# Substitutions in a minibinder against a phage minor tail protein

The binder covers a largely helical surface of a Caudoviricetes minor tail protein, where a hydrophobic patch of alanines and leucine adjoins polar and positively charged side chains, bordered by strands and loops.

Target sequence: MGTSKQFSTTVPIEPDADIEAARWLARESFERTADNRGMKIHDYTETIVPAADIPPKMGEHLPLPIDAYVWYRFTAVGRVDDDLAAWFTAESQHRNEVNAHAKSV

Starting binder, 73 residues: SIEDILQRIIDTLNKIVAVLDKIVDFLKRTGGSQKVIRILEKIIYELELIIVFVKRELIRHKLKRMKQEQQHQ

Predicted starting complex, target first:
């Protein structure tokens, strides 16, 4: 098991935008971000975030009030492609499994 | 194009964050200075905010281009 952490991005969608096109572009951008960070991702989800939960700084330069947008959050679990850390994690897990099996037999 | 420029900025910033994340992880594993760790985490946070802003601009430009293409069909 390598090092895993939750990875998220949040994007405002304008009220008159083609929502399906916007979601598709945002997902593509999310996947590209994961790739640029050297992460393998899984357990992908999309959620709508209430405007009250959006940091005001994120809306500072938007042309509409922050609560006029639909805020989509894309989330996945990412494993960092760090071969050394992943190896040590896998080695430790394997040792624990071997020890547990030996005790039960 | 403006889309290409914005995408290159996003790609570069994400790669910088990835390097900083690895440095922070290394310092945490080896008991490095907590002051250095906090500084790096703050830098990562600020870079994440910049990335979100530039992504928003990129998506906006792409949507505008797609809308114009739809109007010509």
């Amino acid at each position: 098991m390598g090092t895993s952490k939750q990875f998220s991005t949040t994007v405002p969608i304008e009220p008159d935008a083609d929502i399906e096109a916007a979601r598709w572009l945002a997902r593509e951008s999310f996947e590209r971000t994961a790739d640029n960070r050297g992460m393998k991702i899984h357990d992908y989800t999309e959620t709508i975030v209430p405007a009250a939960d959006i940091p005001p700084k994120m809306g500072e330069h938007l042309p509409l009030p922050i609560d006029a947008y639909v805020w989509y959050r894309f989330t996945a679990v990412g494993r960092v492609d760090d071969d050394l850390a992943a190896w040590f994690t896998a080695e430790s897990q394997h040792r624990n499994e071997v020890n547990a099996h030996a005790k039960s037999v | 194009s403006i889309e290409d420029i914005l995408q290159r900025i996003i790609d570069t910033l994400n790669k910088i964050v990835a390097v900083l994340d690895k440095i922070v992880d290394f310092l945490k594993r080896t008991g490095g200075s907590q002051k250095v760790i906090r500084i790096l985490e703050k830098i990562i946070y600020e870079l994440e905010l910049i990335i979100v802003f530039v992504k928003r601009e990129l998506i906006r430009h792409k949507l505008k281009r797609m809308k114009q293409e739809q109007q010509h069909q």

All structures and changes in binding described here are computed predictions, unconfirmed by measurement. Each variant is built on and compared with the incumbent, the best design so far. Residues belong to the binder unless labelled as the target's.

## Val17→Phe and Gln70→Leu

Problem: What follows from these hydrophobic substitutions, one in each helix?

Solution: The variant ranks about the same, so the incumbent stays. Phenylalanine rests against target Arg37 as valine does, gaining no partner. Gln70 only grazes target Asp18, and leucine makes no lasting contact.

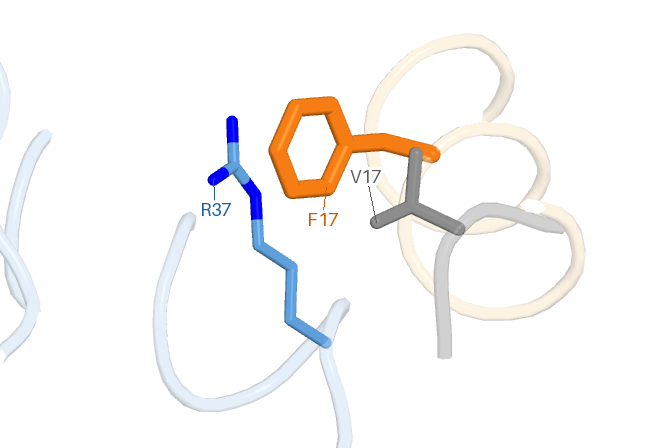
Val17→Phe beside target Arg37, with the old side chain gray, the new one orange and target residues blue. Only one of the repeated predictions is pictured each time, with dashes for its possible hydrogen bonds; some don't hold up in repeat predictions, and the text doesn't count them.

## Leu63→Phe

Problem: How does an aromatic ring fare here in helix 2?

Solution: It ranks far worse. Leu63 fits against target Ala21, Ala22 and Leu25, whereas the variant has no reliable binding pose. This patch probably lacks room for the larger, rigid ring.

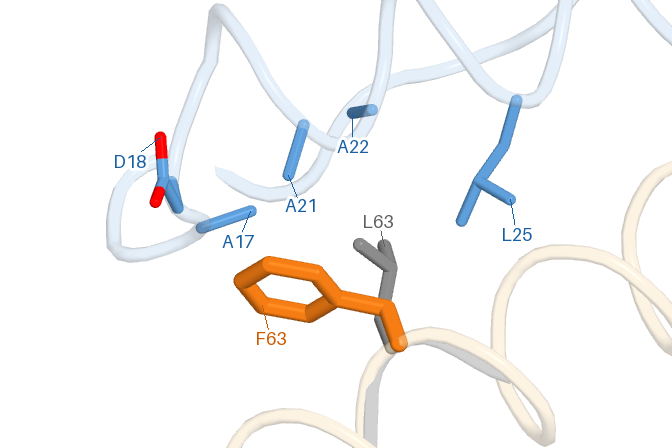
Leu63→Phe, overlaid on the incumbent's pose, near target Ala21, Ala22 and Leu25.

## Ala18→Gly

Problem: What does removing a methyl group from helix 1 do?

Solution: The substitution is computed to be favorable and joins the incumbent. Alanine presses on target Arg37, glycine merely brushes it, and Lys22 gains contact with target Val80. Less bulk may let the helix settle more comfortably, despite glycine's low helix propensity.

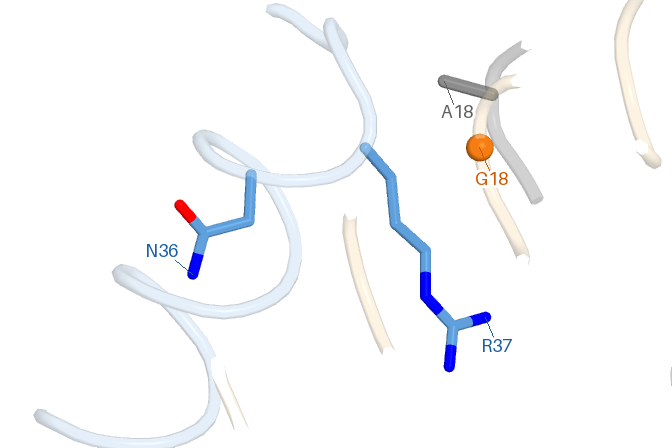
Ala18→Gly beside target Asn36 and Arg37.

## Asp25→Arg and Leu49→Lys

Problem: What happens when each helix receives a positive side chain?

Solution: The variant ranks far worse and cannot be placed reliably. Asp25 ordinarily pairs with target Lys5, while Leu49 lies against target Lys57 and Met58. Either new charge could be repelled by a target lysine.

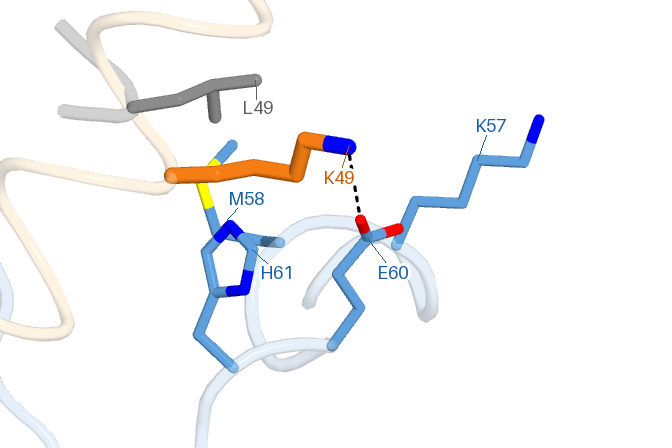
Leu49→Lys near target Lys57, Met58, Glu60 and His61.

## Asp11→Glu and Ile59→Leu

Problem: Do two conservative substitutions, one per helix, matter?

Solution: Together they are computed to be strongly unfavorable, leaving no dependable pose. Asp11 forms a salt bridge with target Arg32 and a hydrogen bond with target Asn36; Ile59 covers target Leu25 and Ala26. Either site may require a precise shape.

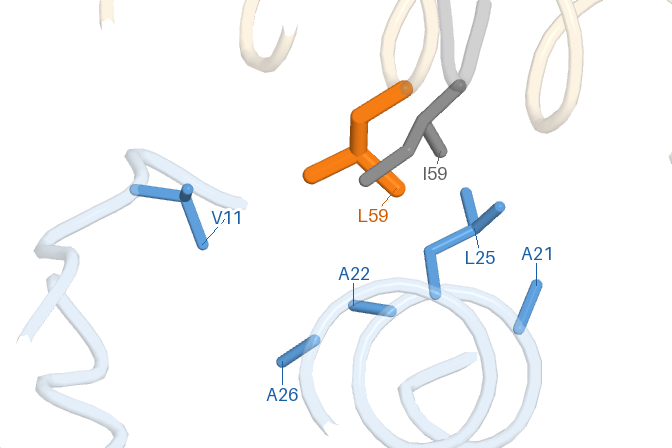
Ile59→Leu near target Val11, Leu25 and Ala26.

## Lys15→Arg and Ile23→Phe

Problem: How do two larger side chains in helix 1 fare?

Solution: The ranking is essentially unchanged, and neither is kept. Arg15 adds a hydrogen bond to the existing contact with target Asn36, Phe23 meets target Leu84 more fully, and Asp21 pairs with target Lys5. These extra contacts bring no clear predicted benefit.

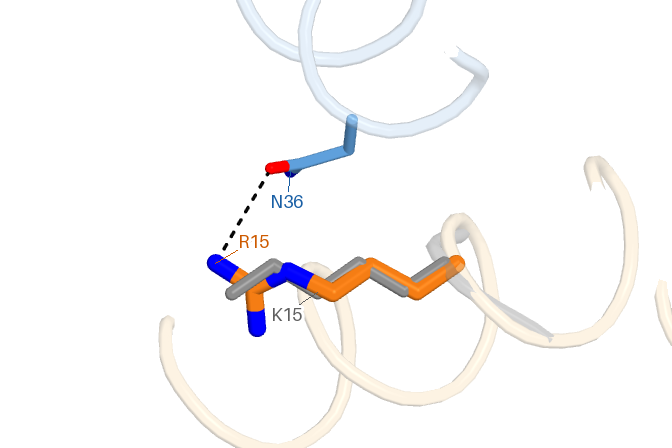
Lys15→Arg beside target Asn36.

## Lys55→Phe and Ile59→Leu

Problem: What comes of making helix 2 more hydrophobic?

Solution: The variant ranks far worse. Position 55 trades its hydrogen bond to target Thr33 for packing against target Thr9, Val11, Ala26 and Ser29. Leu59 keeps target Leu25 but exchanges target Ala26 for Val11. The binder shifts, losing contacts with target Val80 and Lys57. Leu59 has now appeared in two poor variants, which casts suspicion on it without isolating its effect.

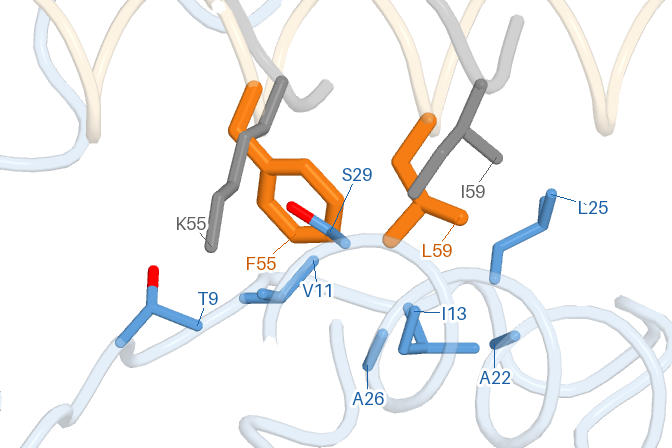
Lys55→Phe and Ile59→Leu among target Thr9, Val11, Leu25, Ala26 and Ser29.

## Lys55→Arg and Arg56→Ala

Problem: What if arginine moves one place along helix 2, leaving alanine behind?

Solution: This variant ranks better and becomes the incumbent. Arg55 hydrogen-bonds to target Ser29 as well as Thr33. Ala56 retains contact with target Pro12 but gives up target Leu62, Pro63 and a salt bridge to target Glu14. The bridge from Glu46 to target Lys57 also disappears. Arginine's branched hydrogen-bonding tip at 55 may outweigh these losses, though either substitution could contribute.

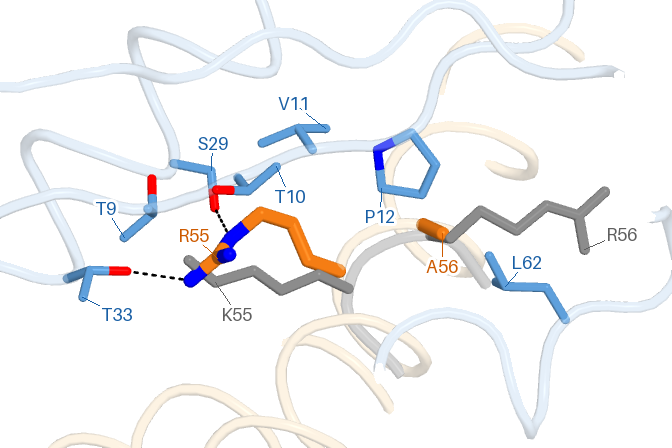
Lys55→Arg and Arg56→Ala near target Pro12, Ser29, Thr33 and Leu62.

## Thr30→Leu

Problem: Does replacing this polar residue in helix 1 matter?

Solution: It is computed to be neutral and is not kept. Neither side chain touches the target consistently.

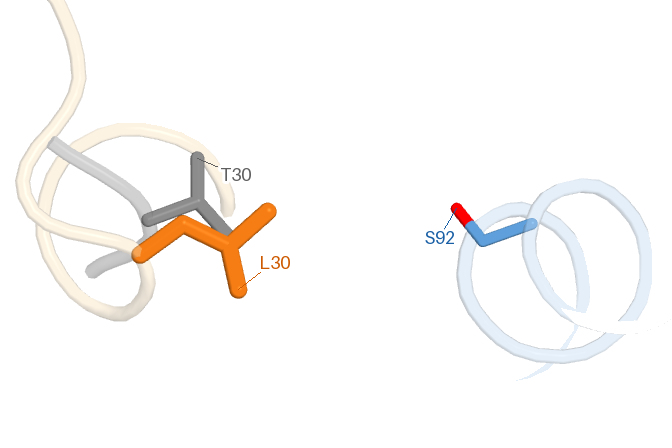
Thr30→Leu with target Ser92.

## Leu27→Trp

Problem: What does a bulky indole do in helix 1?

Solution: The variant ranks level with the incumbent, which stays. Neither residue steadily engages the target, although Glu46 regains its bridge to target Lys57.

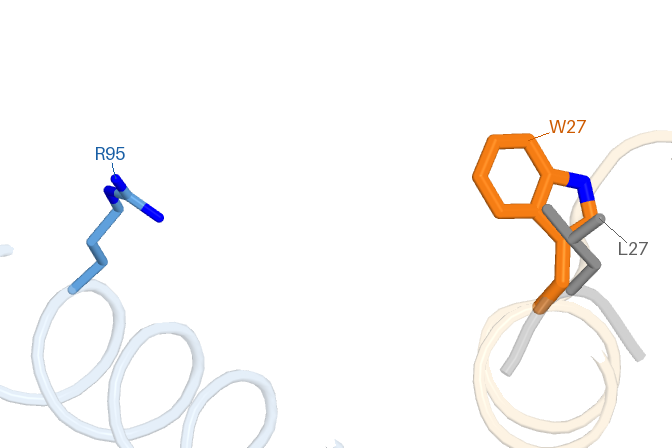
Leu27→Trp with target Arg95.

## Phe26→Arg and Thr30→Asp

Problem: How do opposite charges a turn apart in helix 1 fare?

Solution: They rank about the same and are not adopted. Position 26 loses target Phe88, Lys22 loses target Leu84, and position 30 still has no stable partner. The lost packing appears dispensable here.

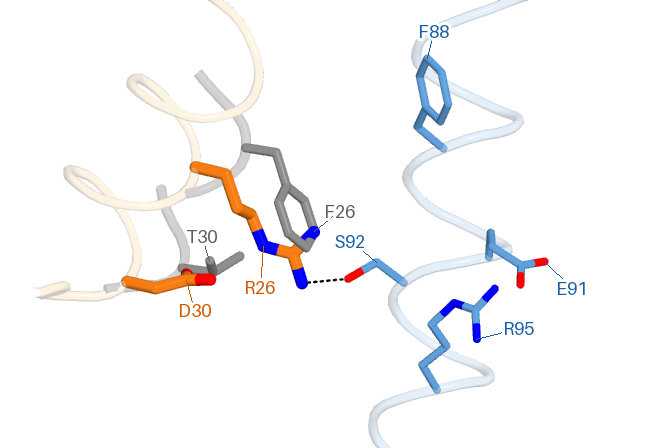
Phe26→Arg and Thr30→Asp with target Phe88, Glu91, Ser92 and Arg95.

## Phe53→Ala

Problem: What follows from removing this ring from helix 2?

Solution: The computed effect is neutral, so Phe53 remains. Alanine still touches target His61, suggesting the ring is optional. Meanwhile, Tyr45 reaches target Lys57, and Glu46 approaches the like-charged target Glu60.

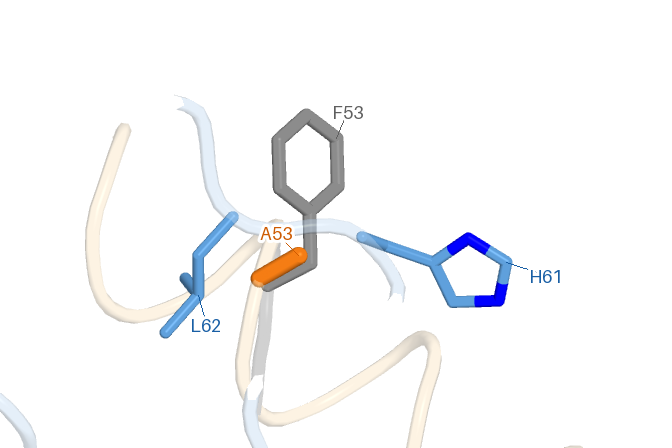
Phe53→Ala beside target His61 and Leu62.

## Ile10→Leu and Val52→Ser

Problem: How does an isomer in helix 1 combine with a hydroxyl in helix 2?

Solution: The ranking hardly moves, and the incumbent stands. Both residues at 10 only skim target Ser29. Val52 sits against target Pro12 and Met58, while serine just grazes target Thr10 and Met58, an apparently tolerable loss.

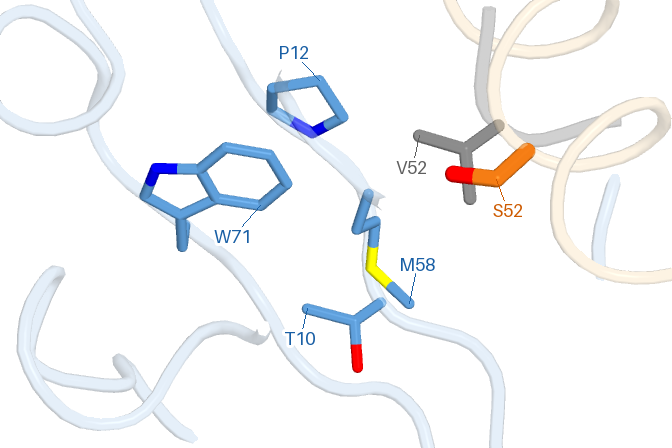
Val52→Ser near target Thr10, Pro12, Met58 and Trp71.

## Lys22→Arg and Leu49→Ala

Problem: What happens when a helix 1 side chain grows and one in helix 2 shrinks?

Solution: The pair is computed to be favorable, giving a new incumbent. Arg22 preserves lysine's hydrogen bond to the backbone of target Arg37 and its packing against target Val80 and Leu84, adding a salt bridge to target Asp83. Ala49 still meets target Lys57 and Met58. Its smaller size may admit its neighbors, since Tyr45 now touches both and Glu46 rests on that lysine. Val52 loses target Met58 and Ala56 loses target Pro12. Neither substitution can be credited alone.

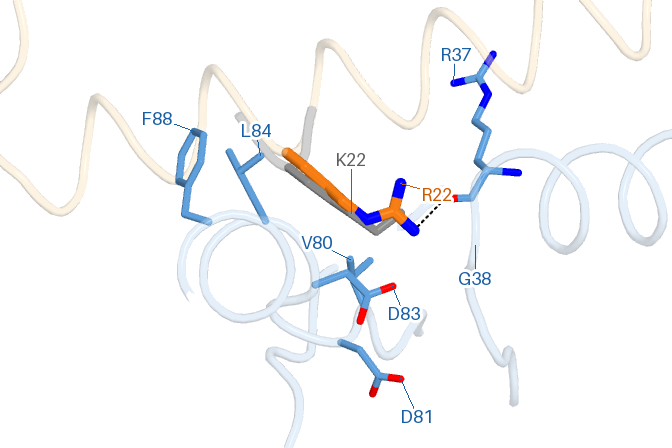
Lys22→Arg among target Arg37, Val80, Asp83 and Leu84.

## Ala49→Val and Val52→Ser

Problem: How does serine at 52 fare with a branched neighbor in helix 2?

Solution: The variant ranks worse. Val49 keeps alanine's partners, but Tyr45 and Glu46 lose their packing there. Position 52 exchanges target Pro12 and Trp71 for Met58. New contacts with target Lys5, Thr9 and Pro12 elsewhere do not compensate. Valine may crowd the site, or serine, tolerated earlier, may cost more without Leu49.

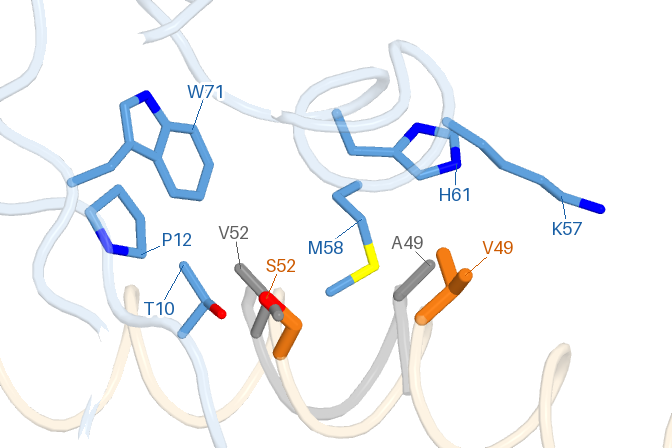
Ala49→Val and Val52→Ser near target Pro12, Lys57, Met58 and Trp71.

## Val17→Asp and Arg55→Ser

Problem: What do short polar side chains do at these sites on both helices?

Solution: They are computed to be strongly unfavorable. Asp17 adds a salt bridge while staying against target Arg37. Ser55, however, loses arginine's hydrogen bonds to target Ser29 and the backbone of target Thr10, plus its packing against target Val11. Glu48 also leaves target Met58. Lost reach at 55 is a plausible cause, though Asp17 may contribute.

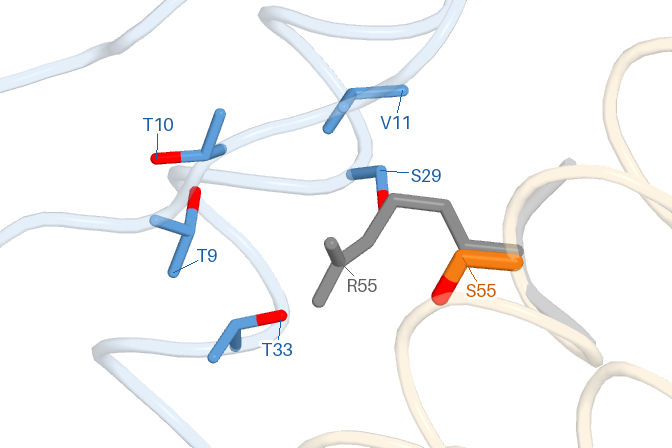
Arg55→Ser near target Thr10, Val11, Ser29 and Thr33.

## Arg22→Met and Glu46→Trp

Problem: What if a charged residue in each helix becomes hydrophobic?

Solution: The result ranks worse. Met22 touches target Leu84 and Phe88 but cannot reproduce arginine's polar bonds. Trp46 stays against target Lys57 without the salt bridge. Phe26 loses target Phe88, while Ala56 regains target Pro12. Packing probably fails to replace the lost polar interactions.

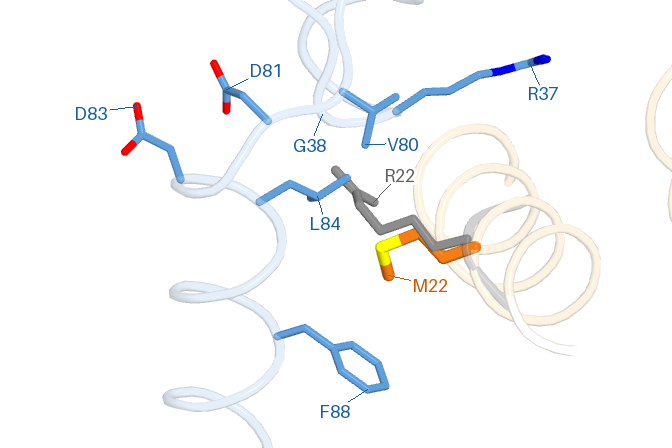
Arg22→Met among target Arg37, Asp83, Leu84 and Phe88.

## What this target wants

The best design carries Ala18→Gly, Lys22→Arg, Leu49→Ala, Lys55→Arg and Arg56→Ala. It ranks far better than the start, with a confidently predicted interface.

Final sequence: SIEDILQRIIDTLNKIVGVLDRIVDFLKRTGGSQKVIRILEKIIYELEAIIVFVRAELIRHKLKRMKQEQQHQ

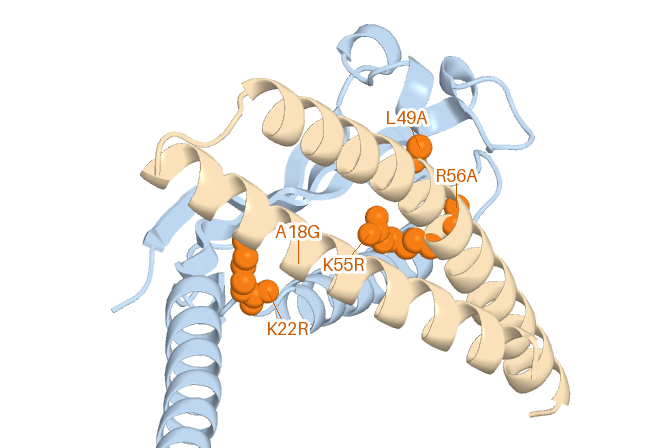
The final complex, with the target pale blue, the binder pale orange and side chains that differ from the start as orange spheres.

Along helix 1, the predictions favor glycine at 18, the only gain isolated by a single substitution, and a long, positive arginine at 22 reaching target Asp83. Asp11, Asn14 and Asp25 supply polar partners for target Arg32, Thr33 and Lys5, respectively.

Along helix 2, they favor designs with a small residue at 49, arginine at 55 linking a target strand and helix, alanine at 56, and aliphatic Ile59 and Leu63 around target Leu25. Positions 26, 27, 30 and 53 appear tolerant.

The predictions argue against phenylalanine at 63. With less certainty, because the substitutions come in pairs, they also discourage positive charges at 25 and 49, reshaping 11 or 59, and removing the polar bonds at 22, 46 or 55.